A nanobody against a DUF2551 domain-containing protein

The target is a DUF2551 domain-containing protein from Methanosarcinaceae: MSLKESIMSRLEQFIAADVTGYRKKFLGLFVKVKEFTVGQIHDLLSEEYQVTRNEVASMIGYIQSKVGILKSHKESYKTPTVYTVKDEYVSLINNCLKNVSAI

The starting nanobody, numbered sequentially along its chain, is: EVQLVESGGGLVQAGGSLRLFCAASGFTLSTAINAWLRQAPGKRREWVAYIKPDGSARYADSVRDRFTISRDNAKNTVSLQMNSLKPEDTAIYFCAAETYISDPYTGGYDFIVHWGQGTQVTVSS

This is the structural model for those sequences.
């Protein structure tokens, strides 16, 4: 199984476990902004959802470690971690989201 | 061992009401996000409603103002009151519970979802 096929399978499993709609919302924001911090995602989600900063941090960390579509960079120990969607997976993520939304 | 068991499904005429129940064993529902999802024939399973540990609830647009999710902590159950039912509400309804677990060995996080077996709701015209 290629790396891209493995990522697609992990994305599909991740979306299939979306019991709240949060997972699809996170993915949608990730491909829209592409580069973000926990705080920026928390601010955006808080417009529509009641989520804590810890819940956002936990989900971003889970996506980075278990799905593998994010890379991260920390400029210094005093700055927040910056997450970036890996460019090669943006179209894959959008396709997975379109298939779920086509009910 | 964790088990979620749905009940209360059945056949009902359009405009009618039905109440689904989900009973948990081996797990305290109030510590998790409790959700109802549904899968209509030929379609993917989709989220319908959820209730968080703090009691806040959210609903999919298609069921807003018609469905109400509730949790009874003393009985360790979650329920879905479905009013003004339409034929398009016909589906298998699943109870689910999502909990967050920190993994001390990897320093990462894990999300665990428990699923019920599903209960059929059929709305006839």
């Amino acid at each position: 199984m290629s790396l891209k096929e493995s990522i697609m399978s992990r994305l599909e499993q991740f979306i299939a476990a979306d019991v709240t709609g949060y997972r699809k919302k996170f993915l949608g924001l990730f491909v829209k902004v592409k580069e973000f911090t926990v705080g920026q995602i928390h601010d955006l989600l808080s417009e529509e959802y009641q989520v804590t900063r810890n819940e956002v941090a936990s989900m971003i960390g889970y996506i980075q470690s278990k799905v593998g579509i994010l890379k991260s960079h920390k400029e210094s120990y005093k700055t927040p971690t910056v997450y970036t969607v890996k460019d090669e997976y943006v179209s894959l993520i959008n396709n997975c989201l379109k298939n779920v939304s086509a009910i | 061992e964790v088990q979620l068991v749905e009940s209360g499904g059945g056949l009902v005429q359009a405009g009618g009401s039905l109440r689904l129940f989900c009973a948990a064993s081996g797990f305290t529902l109030s510590t998790a996000i409790n959700a109802w999802l549904r899968q209509a024939p030929g379609k993917r399973r989709e989220w319908v409603a959820y209730i968080k540990p703090d009691g806040s609830a959210r609903y999919a647009d298609s069921v807003r103002d018609r469905f109400t999710i509730s949790r009874d902590n003393a009985k360790n159950t979650v329920s879905l009151q479905m009013n003004s039912l339409k034929p398009e509400d016909t589906a298998i309804y699943f109870c689910a519970a999502e909990t967050y677990i920190s993994d001390p060995y990897t320093g990462g996080y894990d999300f665990i979802v428990h699923w019920g077996q599903g209960t059929q709701v059929t709305v006839s015209s």

All structures and binding changes described here are computational predictions rather than measurements.

Were the binder to take on E98R, the predicted result would be a large loss of binding. In CDR3, Glu98 lies against the target's Val19 and forms a salt bridge with its Arg23. With arginine, no reliable bound arrangement emerges, plausibly because like charges now face each other.

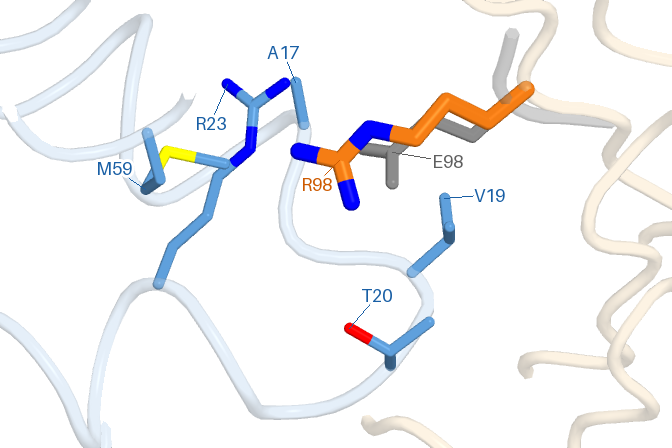
E98R overlaid on the earlier pose, with the old side chain gray, the new one orange and target residues, including Val19 and Arg23, blue. Here and below, any dashes link polar atoms that lie close in one sampled model; the text counts only contacts that most of the models share.

Following Y50M, the binder is predicted to bind far more weakly. Tyr50 in CDR2 rests on the target's Thr20, whereas the methionine variant cannot be placed with confidence. A flexible chain may be a poor replacement for the flat, rigid ring.

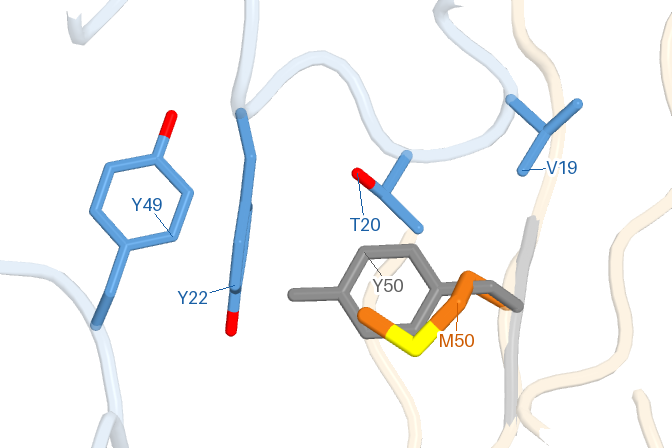
Y50M overlaid on the earlier pose, near target Thr20, Tyr22 and Tyr49.

Taken on its own, D110F appears binding-neutral in the model and is not kept. Aspartate and phenylalanine at this CDR3 position both merely graze the target's Tyr62 and Lys66, which may explain the tolerance. The binder's Trp47 loses its hydrogen bond to the backbone of target Val19 without evident cost.

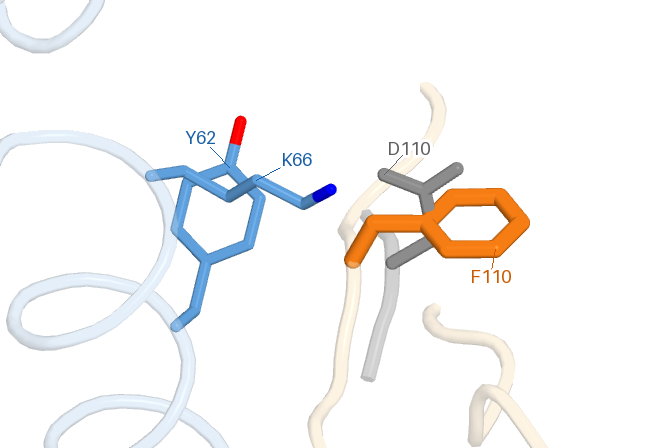
D110F beside target Tyr62 and Lys66.

The I33N variant sharply reduces predicted binding relative to the best design so far, still the starting one. Ile33 in CDR1 only brushes the target's Thr20, yet asparagine leaves the complex uncertain. So light a contact hardly explains the loss, though the nonpolar side chain may support neighboring binder residues.

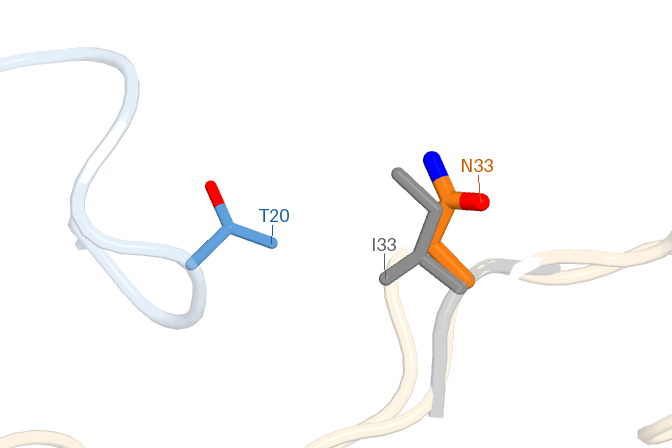
I33N overlaid on the earlier pose, beside target Thr20.

If F111E goes ahead, the best design so far is expected to remain much the better binder. Phe111 in CDR3 sits against Ser58, Met59 and Tyr62 on a target helix, and the glutamate variant finds no convincing placement. Covering methionine and tyrosine with a charged group probably costs hydration while giving up hydrophobic contact.

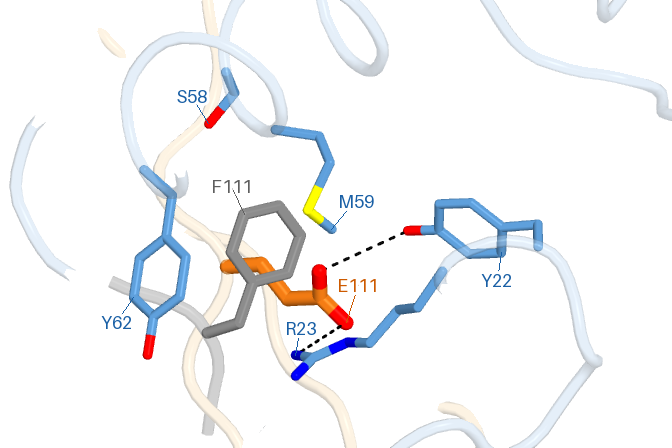
F111E with target Ser58, Met59 and Tyr62.

Were the binder to adopt E98I, modelled binding would fall steeply. Isoleucine could in principle preserve Glu98's contact with target Val19, but it cannot pair with target Arg23, and no dependable complex results. Since neutral and positive replacements both fare badly, the negative charge itself seems to matter.

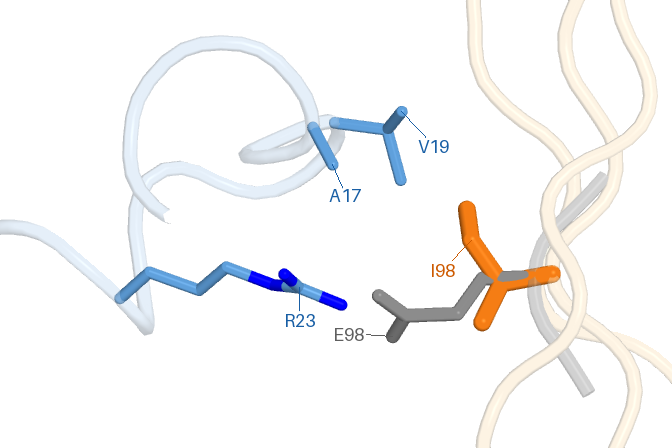
E98I overlaid on the earlier pose, near target Ala17, Val19 and Arg23.

Following A35I, computed binding is much weaker. Ala35 in CDR1 meets the target's Val19, as do the binder's framework residues Leu37, Trp47 and Trp115. The variant has no well-defined binding mode, suggesting that isoleucine fills space the valine needs.

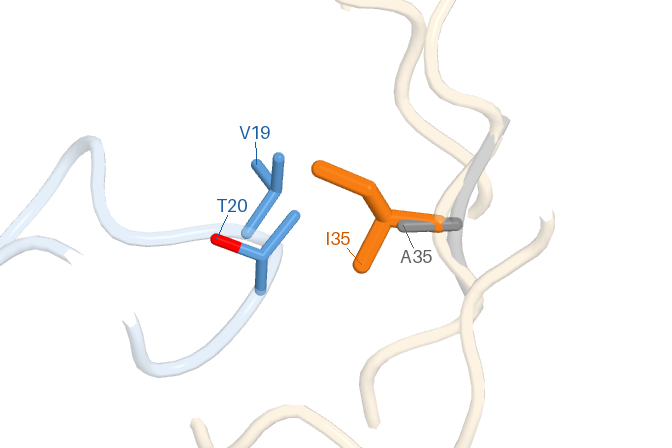
A35I overlaid on the earlier pose, beside target Val19 and Thr20.

By itself, G108K appears to favor binding in the prediction, and it is carried forward. Neither glycine nor lysine at this CDR3 position keeps a steady contact with the target. However, the neighboring Tyr109 now lies against the target's Gly61 and Tyr62, while the binder's Trp47 loses its hydrogen bond to the target's Val19 backbone. Replacing a flexible glycine may help indirectly by altering the loop's shape.

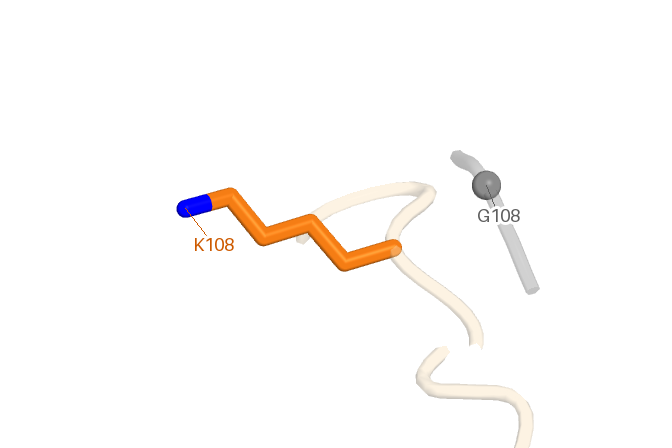
G108K, with no target residue close enough to be drawn.

Relative to the best design so far, Y100K improves predicted binding, and it is kept alongside G108K. Tyr100 in CDR3 leans on the target's Ser58; lysine retains that contact and adds a hydrogen bond to the serine. This polar interaction may account for the gain, which comes even though the binder's Tyr109 gives up its packing against target Gly61 and Tyr62.

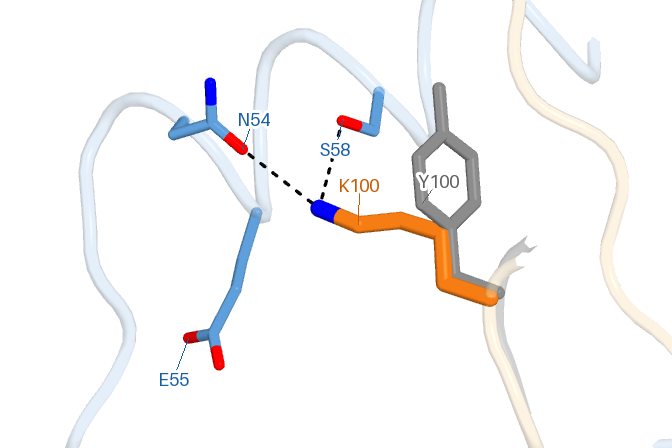
Y100K with target Asn54, Glu55 and Ser58.

If A96K is made, the best design so far is predicted to stay well ahead. Ala96 in CDR3 is another small residue touching the target's Val19, and with lysine the binder's position becomes uncertain. A long, charged side chain probably suits neither the size nor the nonpolar character of this site.

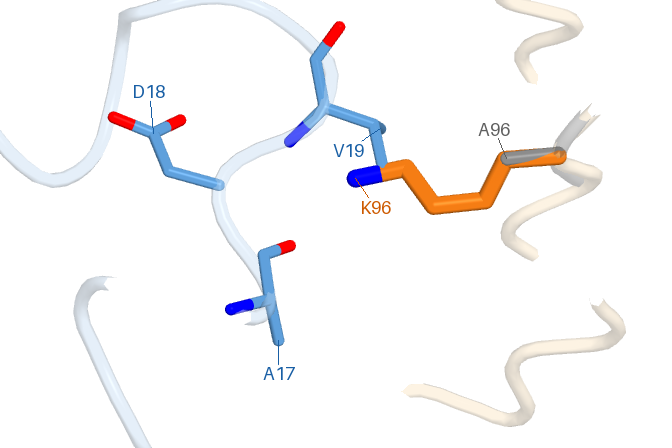
A96K overlaid on the earlier pose, near target Ala17, Asp18 and Val19.

Were the binder to take on V113Y, a large loss of binding would be expected. Val113 in CDR3 makes only glancing contact with the target's Ala17, Val19 and Arg23, and tyrosine yields no trustworthy complex. The ring may crowd the region where the binder's Glu98 meets that same valine and arginine.

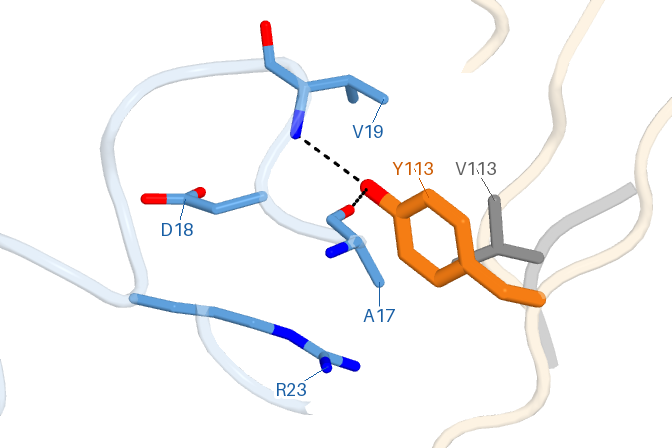
V113Y with target Ala17, Asp18, Val19 and Arg23.

Following T106S, the binder is predicted to bind about as strongly as before, and threonine stays. Neither side chain at this CDR3 position engages the target consistently, so the missing methyl group probably matters little. Elsewhere, the binder's Arg58 picks up contact with target Tyr49, with no clear benefit.

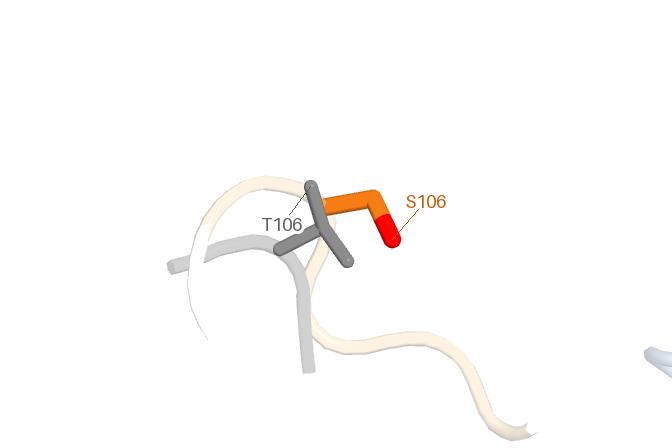
T106S, with no target residue near enough to be shown.

Taken alone, A57I appears to favor modelled binding, and it joins G108K and Y100K. Neither alanine nor isoleucine at this CDR2 position holds a lasting contact with the target, so the contacts do not explain the improvement.

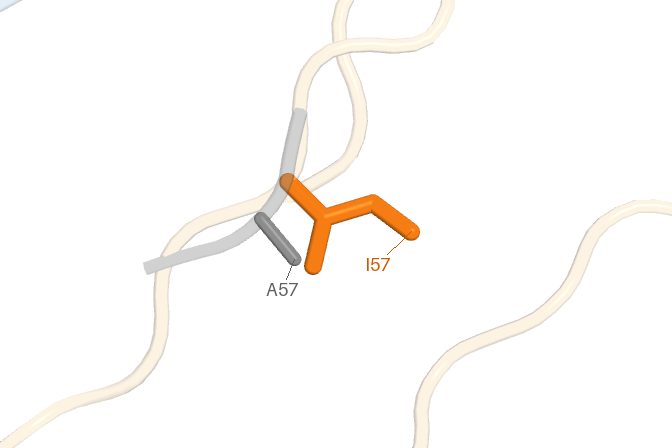
A57I, with no target residue close enough to appear.

The F111L variant reduces predicted binding relative to the best design so far. Leucine still reaches the target's Met59 and Tyr62 but no longer its Ser58, and the binder's Lys100 also loses its hydrogen bond to that serine. Set beside the larger loss with glutamate, this suggests that nonpolar character preserves part of the interaction, while the broader aromatic ring covers the helix better.

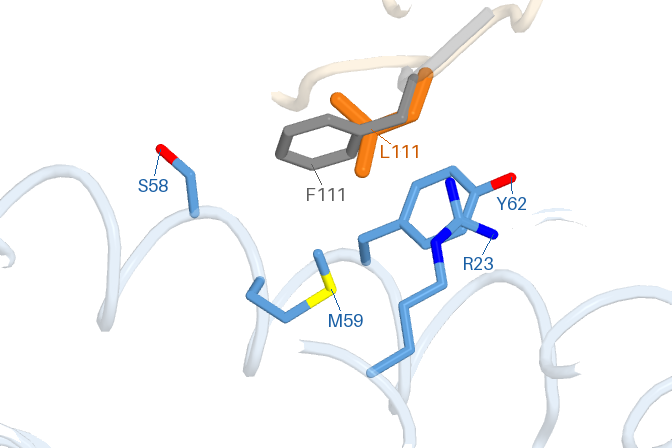
F111L with target Ser58, Met59 and Tyr62.

If Y109T goes ahead, the best design so far will be roughly matched in predicted binding, so the substitution is not retained. Tyr109 in CDR3 by now rests on the target's Ser58, whereas threonine only skims that serine and Tyr62. The ring's contact seems dispensable in this setting.

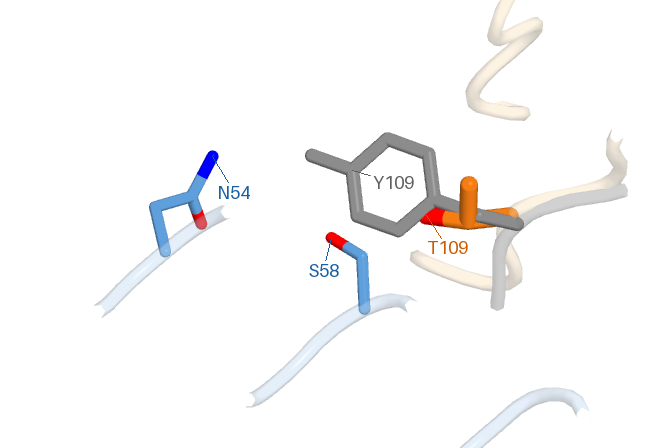
Y109T beside target Asn54 and Ser58.

Were the binder to adopt V113L, the computed result would be a large loss of binding. Leucine presses against the target's Ala17 and Val19, which valine touches only lightly, so closer contact brings no benefit here. As with tyrosine, extra bulk may disturb the surrounding fit, although the contacts alone do not establish this.

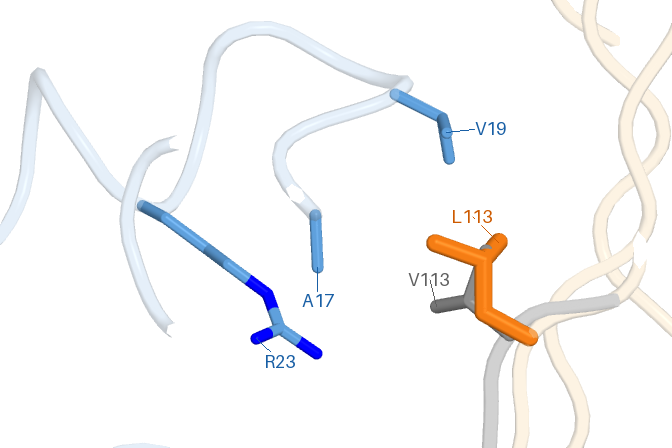
V113L with target Ala17, Val19 and Arg23.

The best design overall carries A57I+Y100K+G108K and is predicted, with a confidently modelled interface, to bind far better than the starting nanobody: EVQLVESGGGLVQAGGSLRLFCAASGFTLSTAINAWLRQAPGKRREWVAYIKPDGSIRYADSVRDRFTISRDNAKNTVSLQMNSLKPEDTAIYFCAAETKISDPYTGKYDFIVHWGQGTQVTVSS

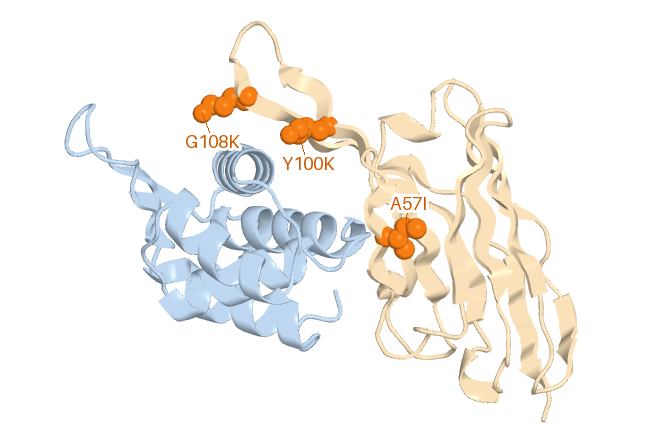
The whole final complex, with the target pale blue, the binder pale orange and the side chains of A57I+Y100K+G108K as orange spheres.

The predictions favor a binder that fits closely around the target's loop residues Val19 and Thr20. The binder's Ala35, Leu37, Trp47, Ala96 and Trp115 surround the valine, while Ile33, Trp47 and Tyr50 meet the threonine. Among the residues compared, the preference is for small side chains at positions 35 and 96, compact valine at 113, a nonpolar residue at 33 and tyrosine at 50, which in the final complex also hydrogen-bonds to target Tyr22.

Beyond that loop, the predictions favor an acid at binder position 98 facing target Arg23, an aromatic ring at 111 against target Ser58, Met59 and Tyr62, and lysine at 100 to hydrogen-bond with Ser58. The binder's Lys52 forms a salt bridge with target Glu55, and its Arg58 bonds to the backbone of target Glu48, though no design tests either. Lys108 and Ile57 in the binder are favored without steady target contact. The changes to avoid, on these predictions, are added bulk around the target's Val19, loss of the negative charge at 98, and polar or charged replacements for the binder's Ile33 and Phe111.